# Side-chain replacements in a minibinder against the flagellar chaperone FliS

## Target and binding site

FliS is a bacterial secretion chaperone that binds flagellin before its export. The site considered here combines a largely nonpolar helical surface with adjoining loops and a rim of polar and charged residues. The binder is a 64-residue protein with three helices.

Target sequence: MNAMRALSQYQKVDSHAQTSEATPHRLVQMLMQGSLDRMAQAKGALSRGQVAQKGEMLGKAVAIIGGLRQGLDPSKTANEKSVKDLDDLYAYMSGRLTEANIKNDPQLIDEVARLMITVKSGWDAIANHDSALPA

Starting binder sequence: SALKILMDLIFIYVAFSGLTEEEALKLVDDAVDKFVKKTGLDLTEEEIKEIKEEVKKEVRKIFQ

Predicted structure:
């Protein structure tokens, strides 16, 4: 449910409504990819000296990560440690992007992008068999 | 650390997915294999087996 809210806010900027048929797993995939896309756009804008656009893109990436954090519901999991671990990782990513924005530091953007690629790789490794579980 | 991220994601997914214990354990096998292949981690077959068993041990706790 919280992932749907975060994706809806993301889609207001993009004007495309792709969530009506998406599973919760697919919605999380879209958020992770969306944050990566915003980070890539921010780094490109920074390389072109477009500081205002860089700030806008990093702000959107941080908002998407905030949505991923809101999608973590500790009341629905027996393993509070895993929820805390992932939430801590997302908080670290958000803080590093905020620092990258203040410092105009593309290496901090790259650091967060690599972390998100790892997270998305793990999430994707789960996804491809969920909707078609072998019987 | 990359494997730790995968473990945390598996635990979170299993918690909201509605899978049975049996389905969740099978998911562990598939997810670990795909993650190792996709990321190129240099692990032996025995190390992969040990990782799967450790993750399954923790997954079983979710159902008990």
């Amino acid at each position: 449910m919280n992932a749907m809210r975060a994706l809806s806010q993301y889609q207001k900027v993009d004007s495309h409504a792709q969530t009506s048929e998406a599973t919760p797993h697919r919605l999380v995939q879209m958020l992770m990819q969306g944050s990566l896309d915003r980070m890539a756009q921010a780094k490109g804008a920074l390389s072109r000296g477009q500081v205002a656009q860089k700030g806008e893109m990093l702000g959107k990436a941080v908002a998407i990560i905030g949505g991923l954090r809101q999608g973590l519901d500790p009341s629905k999991t027996a393993n509070e440690k895993s929820v805390k671990d992932l939430d801590d990782l997302y908080a670290y990513m958000s803080g590093r992007l905020t620092e990258a924005n203040i410092k105009n530091d593309p290496q901090l953007i790259d650091e967060v992008a690599r972390l998100m690629i790892t997270v998305k790789s793990g999430w994707d490794a789960i996804a491809n068999h969920d909707s078609a579980l072998p019987a | 650390s990359a494997l730790k991220i995968l473990m945390d994601l598996i635990f979170i997914y299993v918690a909201f997915s509605g899978l049975t214990e049996e389905e969740a354990l099978k998911l562990v096998d598939d997810a670990v294999d795909k993650f190792v292949k996709k990321t190129g981690l240099d692990l032996t077959e025995e190390e992969i087996k040990e990782i799967k068993e450790e993750v399954k041990k923790e997954v079983r706790k979710i159902f008990q």

All structures and binding effects described here are computed, and none is measured.

In the starting model, binder helix 1 lies against the target segments around Leu86 and Trp123, while helix 2 meets the stretch from target Ser121 to Ile126. Each variant is compared with the baseline, meaning the best design up to that point. Replacements always refer to the binder.

## Helix 2 and the rim beside helix 1

The A31F variant is predicted to bind the target far worse than the starting design. Binder Ala31, in helix 2, rests against target Ile126, whereas the phenylalanine variant yields no reliable model of the complex. A likely inference is that this close approach leaves room for a methyl group but not for a ring.

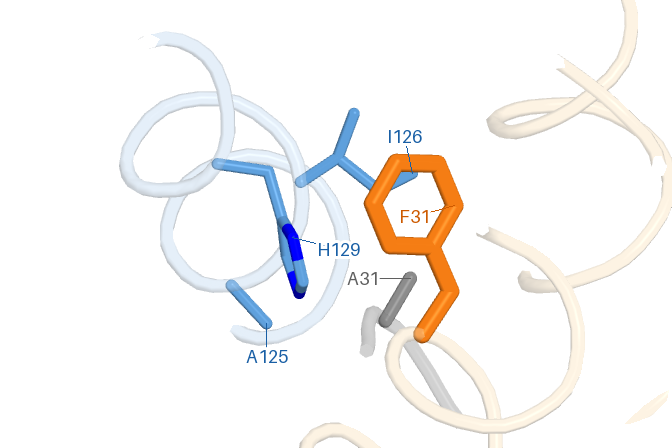
A31F near target Ala125, Ile126 and His129, with the old side chain in gray, the new one in orange and target residues in blue. The close-ups each come from a single predicted structure, whose polar contacts are dashed; the text counts only contacts that most of the models share.

The F11L variant looks like a better binder than the baseline in the predictions. In helix 1, binder Phe11 contacts target Asn79 and Ser82. Leucine keeps only the Asn79 contact, and binder Leu9 gains packing against target Leu86. The smaller side chain may fit this polar rim more easily. F11L is carried forward as the baseline.

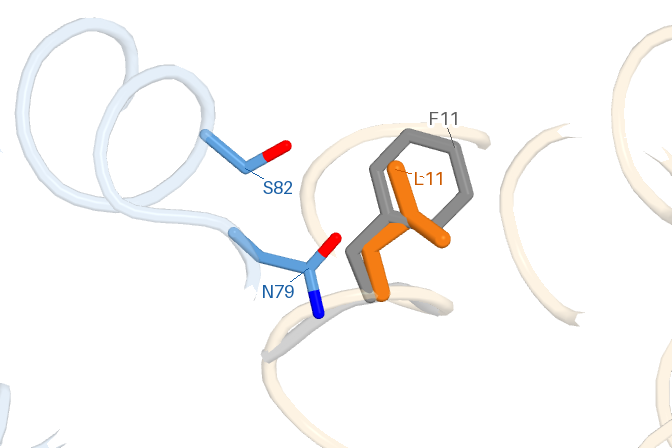
F11L with target Asn79 and Ser82.

With K4N swapped in, the design is expected to bind much like the baseline. Binder Lys4, early in helix 1, forms a salt bridge with target Asp85 but also lies near the positively charged target Lys81. Asparagine makes no persistent contact, so the lost attraction and the relieved repulsion may offset each other. Lys4 is retained.

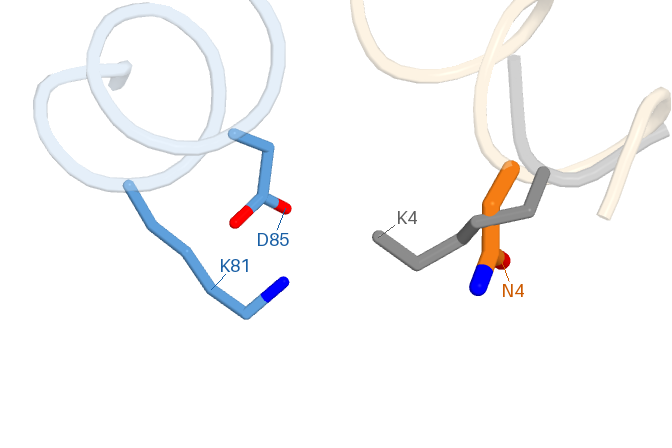
K4N with target Lys81 and Asp85.

Incorporating A15D is predicted to reduce affinity sharply. Binder Ala15, in helix 1, has no consistent target contact in this baseline, and aspartate only grazes target Ser131 and Leu133. The interface rearranges: binder Ile5, Tyr13 and Leu27 gain contacts, but Leu9 loses target Leu86 and Val119, and binder Ile10 loses target Ile126. The added charge appears to favor a pose with poorer central packing.

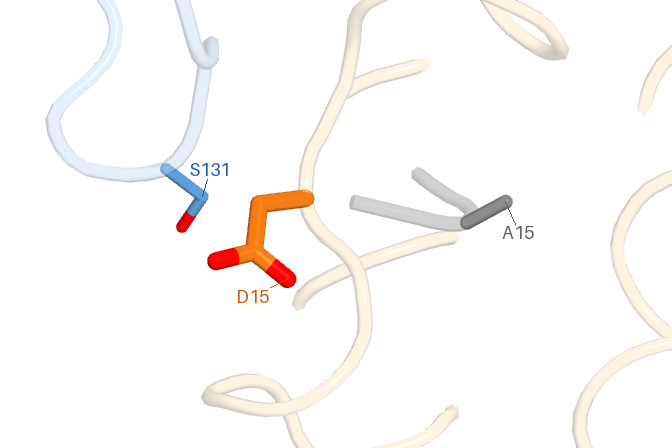
A15D with target Ser131, the old binder superimposed on the new pose.

## The binder loop and contacts around target Thr118 and Ser121

The L19F variant binds the target worse in the calculations. Binder position 19 lies in the loop after helix 1, and neither leucine nor phenylalanine holds a contact with FliS. The interface contacts do not explain the decline.

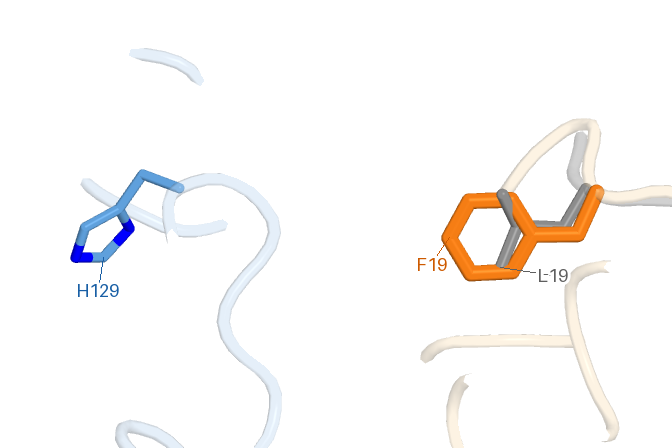
L19F with target His129.

The F35L variant looks like a worse binder than the baseline when modelled. Binder Phe35, in helix 2, covers target Ser121 and Gly122. Leucine reaches only Ser121, while binder Leu6 gains target Ile126 and binder Leu9 loses target Leu86. Glycine leaves the backbone of a helix exposed, and a broad ring probably covers that surface better than a branched side chain.

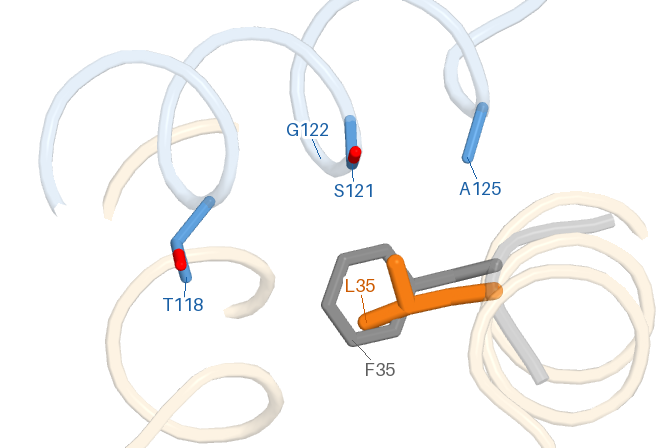
F35L with target Thr118, Ser121, Gly122 and Ala125.

Swapping in A2L gives a much weaker predicted binder. Binder Ala2, at the start of helix 1, only brushes target Thr118, whereas leucine packs against it. The added contact does not account for the loss, although extra bulk could hinder the seating of the helix end.

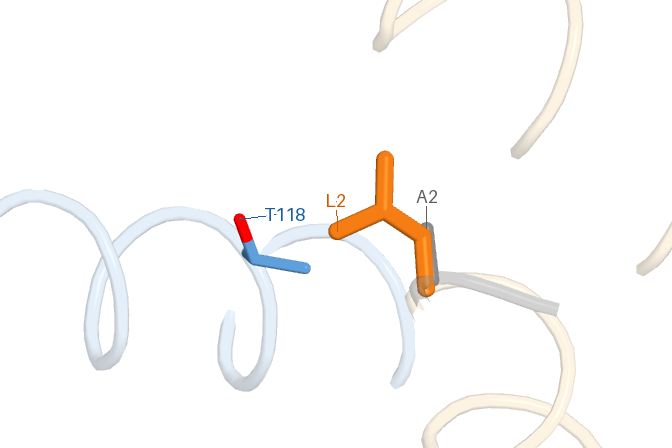
A2L with target Thr118.

## Helix 3 and the binder loop

Incorporating I62L is expected to leave affinity essentially unchanged. Binder Ile62, in helix 3, makes marginal contact with Ala78 in a target loop, and leucine lies against it more fully. The two isomers seem to serve equally well at this edge, and the baseline keeps isoleucine.

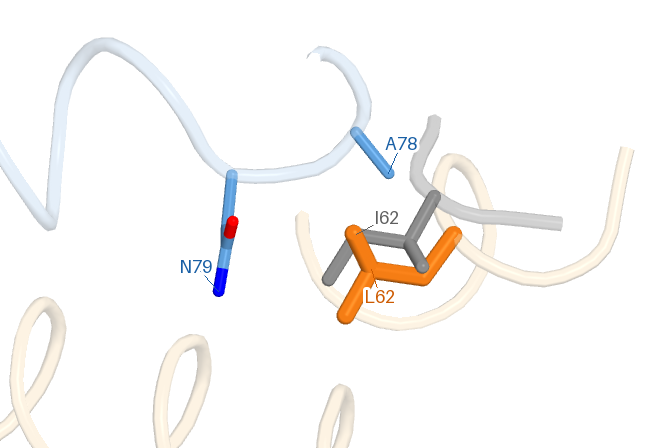
I62L with target Ala78 and Asn79.

The L19H variant is computed to bind the target worse. Like the leucine it replaces, histidine forms no lasting target contact from the binder loop. Since both a polar and a nonpolar ring are unfavorable here, leucine may support the loop conformation or the binder's own packing.

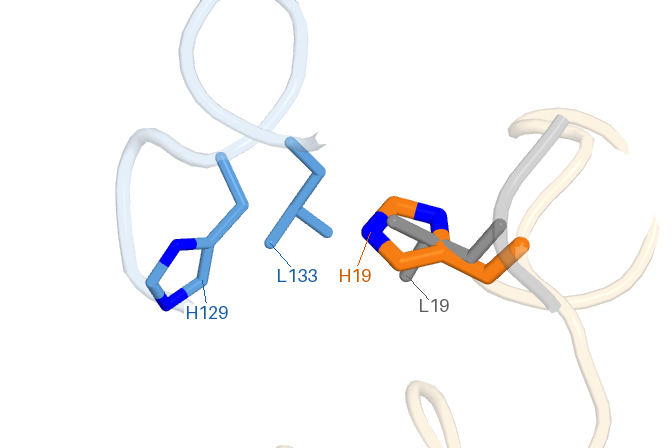
L19H with target His129 and Leu133.

## The surface around target Gly122 and Ile126

The I10Y variant looks like a far worse binder than the baseline in the predictions. Either residue at this helix 1 position contacts target Ile126. With tyrosine, however, binder Leu27 and Ala31 lose Ile126, and binder Lys38 touches target Asp124 without its former salt bridge. The larger side chain plausibly crowds helix 2 away from a surface that both helices share.

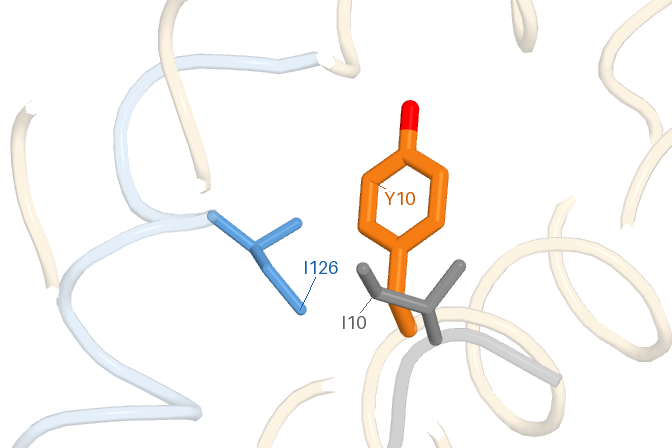
I10Y with target Ile126.

With F35S swapped in, the design ends up a far weaker binder by prediction. Serine gives up the ring's packing on target Ser121 and Gly122 and scarcely reaches target Ala125. A new contact between binder Ile5 and target Thr118 does not compensate. The order of phenylalanine, then leucine, then serine suggests that this position depends on broad nonpolar coverage.

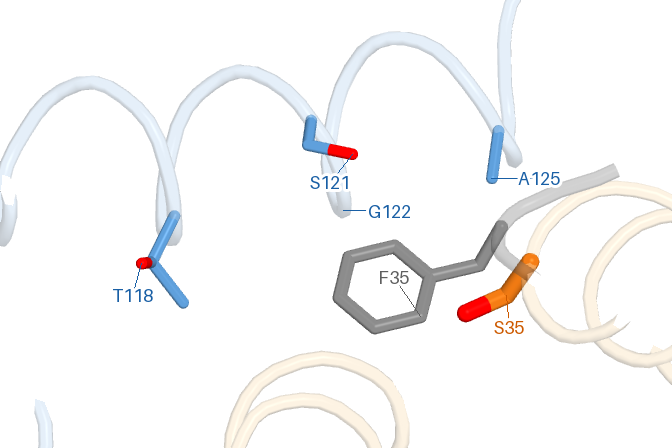
F35S with target Thr118, Ser121, Gly122 and Ala125.

Incorporating L9F greatly reduces computed affinity. Binder Leu9, in the middle of helix 1, sits among target Leu86, Val119, Gly122 and Trp123. With phenylalanine the binder cannot be placed with confidence, so no new contacts can be assigned. The pocket may suit the shape of leucine better than a larger, rigid ring.

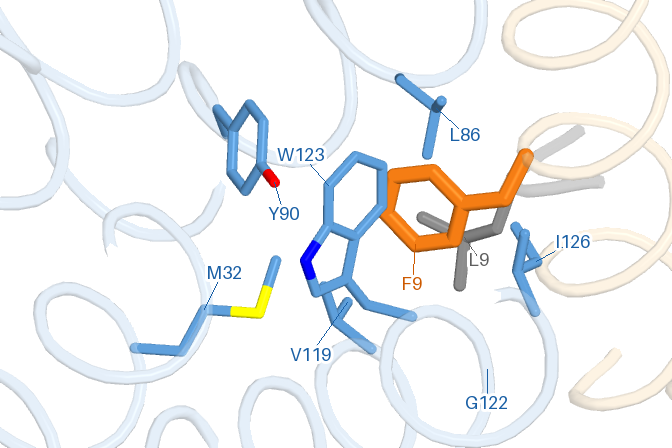
L9F with target Met32, Leu86, Tyr90, Val119, Gly122, Trp123 and Ile126.

## The two ends of helix 1

The K4E variant is predicted to bind the target about as well as the baseline. Glutamate loses the salt bridge to target Asp85 and forms no stable pairing with target Lys81. Positive, neutral and negative residues thus perform alike, suggesting that charge at binder position 4 contributes little overall. The baseline is unchanged.

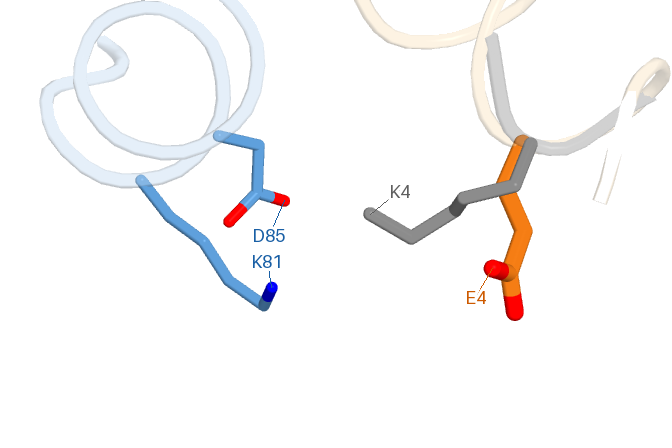
K4E with target Lys81 and Asp85.

The I5H variant looks like a much worse binder than the baseline when modelled. Binder Ile5 packs against target Leu89 and Val119. Histidine keeps only Leu89, and binder Leu9 loses target Leu86. A polar, planar imidazole is probably a poor match for this aliphatic patch.

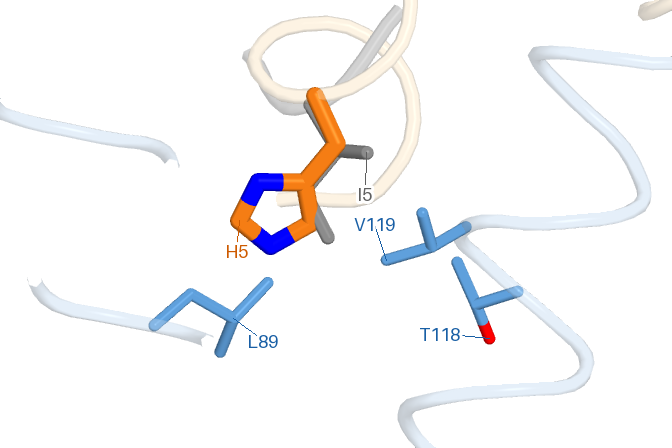
I5H with target Leu89, Thr118 and Val119.

Swapping in S17L leaves a far weaker predicted binder. Neither residue engages the target consistently from this position at the end of helix 1. Elsewhere, binder Phe16 gains target Pro24 and binder Leu9 loses target Leu86. These shifts suggest an indirect effect on the seating of the helix but do not establish a cause.

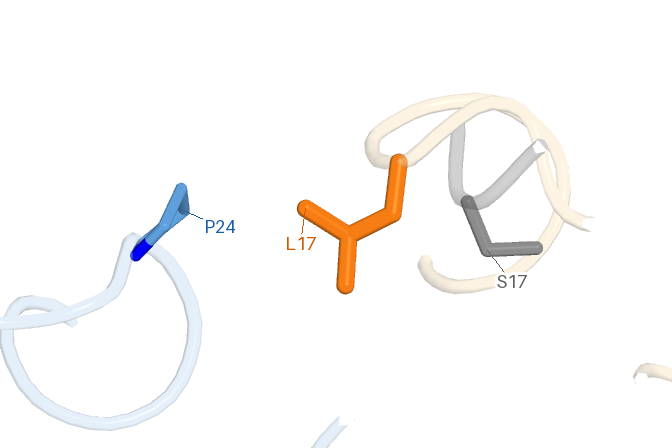
S17L with target Pro24.

## The rim around target Asn79

Incorporating L11S is expected to reduce affinity. Binder Leu11 rests on target Asn79, whereas serine makes only glancing contact with Asn79 and Ser82. Although leucine is favored over the larger phenylalanine, serine seems too small to preserve the packing, and its lower helix propensity may add to the cost.

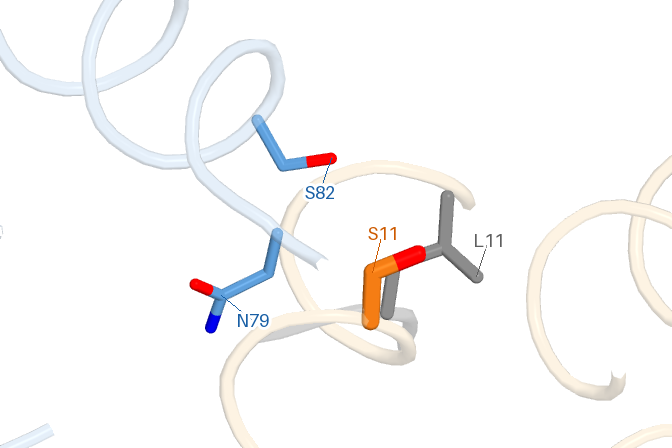
L11S with target Asn79 and Ser82.

The F16N variant is predicted to bind the target better. Binder Phe16, late in helix 1, lies against target Asp73, while asparagine lightly touches target Lys76 and Asn79. A small amide may suit this charged, polar loop better than a hydrophobic ring. Binder Leu9 loses target Leu86 here as well, so that contact alone does not track the outcome. F11L+F16N becomes the baseline.

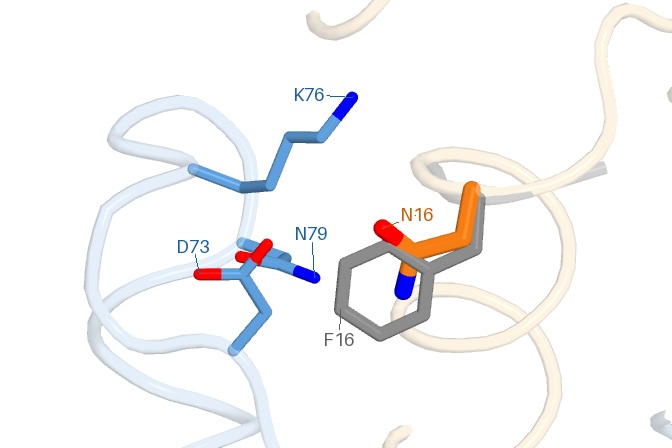
F16N with target Asp73, Lys76 and Asn79.

The L11Y variant looks like a worse binder than this baseline in the calculations. Binder Leu11 now only skims target Asn79 and Ser82. Tyrosine hydrogen bonds to target Glu80 and packs against Glu80 and Ser82, while binder Leu9 regains target Leu86 and binder Ile62 loses target Ala78. As with phenylalanine, a ring may be awkward to accommodate at this rim, even with an added hydrogen bond.

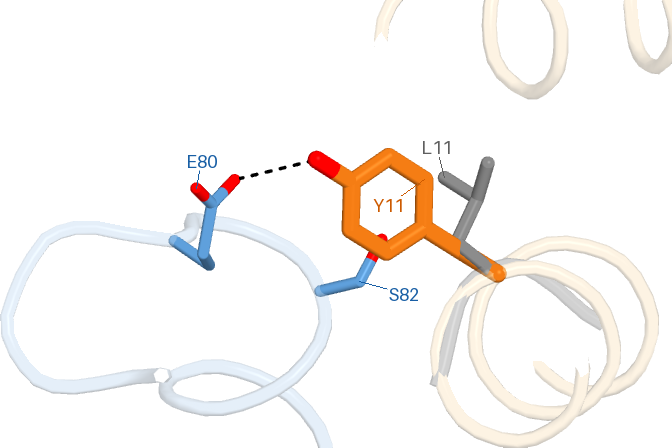
L11Y with target Glu80 and Ser82.

## The pocket beside target Trp123

With L9F swapped into the F11L+F16N baseline, the design ends up a far weaker predicted binder. Binder Leu9 contacts target Val119, Gly122 and Trp123, and phenylalanine adds target Met32, Leu86 and Ile126. Binder Asp8 also gains Leu86, but in helix 2, Ala31 loses target Ile126 and Lys38 loses target Ser121. The ring may fill the pocket at the expense of the surrounding fit, consistent with its poor result in the earlier baseline.

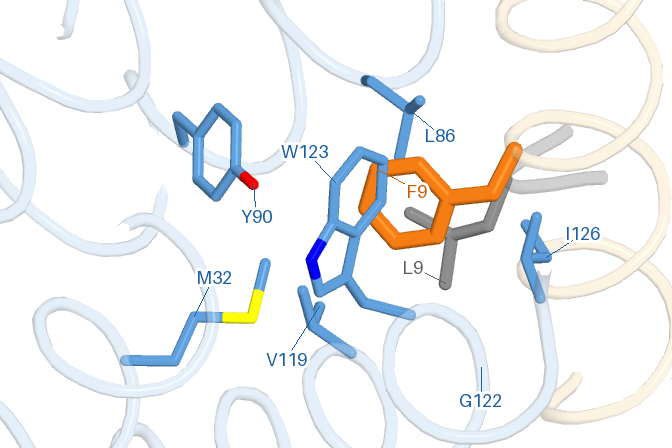
L9F among target Met32, Leu86, Tyr90, Val119, Gly122, Trp123 and Ile126.

## The complete interface

The best design in the series is F11L+F16N. It is predicted to bind far better than the starting design, and its interface is modelled with confidence.

Final binder sequence: SALKILMDLILIYVANSGLTEEEALKLVDDAVDKFVKKTGLDLTEEEIKEIKEEVKKEVRKIFQ

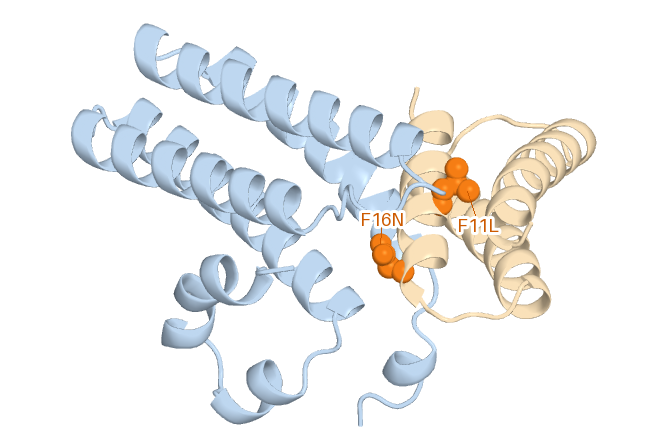
The whole final complex, with the target in pale blue, the binder in pale orange and the side chains changed by F11L+F16N as orange spheres.

The predictions favor a closely fitted aliphatic face on binder helix 1: Ile5 against target Leu89 and Val119, Leu9 against target Val119, Gly122 and Trp123, and Ile10 against target Ile126. On helix 2 they favor a small Ala31 beside target Ile126 and an aromatic Phe35 over target Ser121 and Gly122. The model also includes packing by binder Leu6, Ile12, Tyr13 and Leu27, a hydrogen bond from binder Asp8 to target Ser82, and a salt bridge from binder Lys38 to target Asp124, although no variant tests these positions.

At the polar rim, the predictions prefer a medium-sized leucine at binder position 11 and asparagine over phenylalanine at position 16. Positions 4 and 62 tolerate the replacements examined. The computed results argue against rings at binder positions 9, 10, 11, 19 and 31, polar residues at 5 and 35, aspartate at 15, and leucine at 2 or 17. Overall, they favor side chains that keep helices 1 and 2 seated together on FliS over larger ones that add local contacts.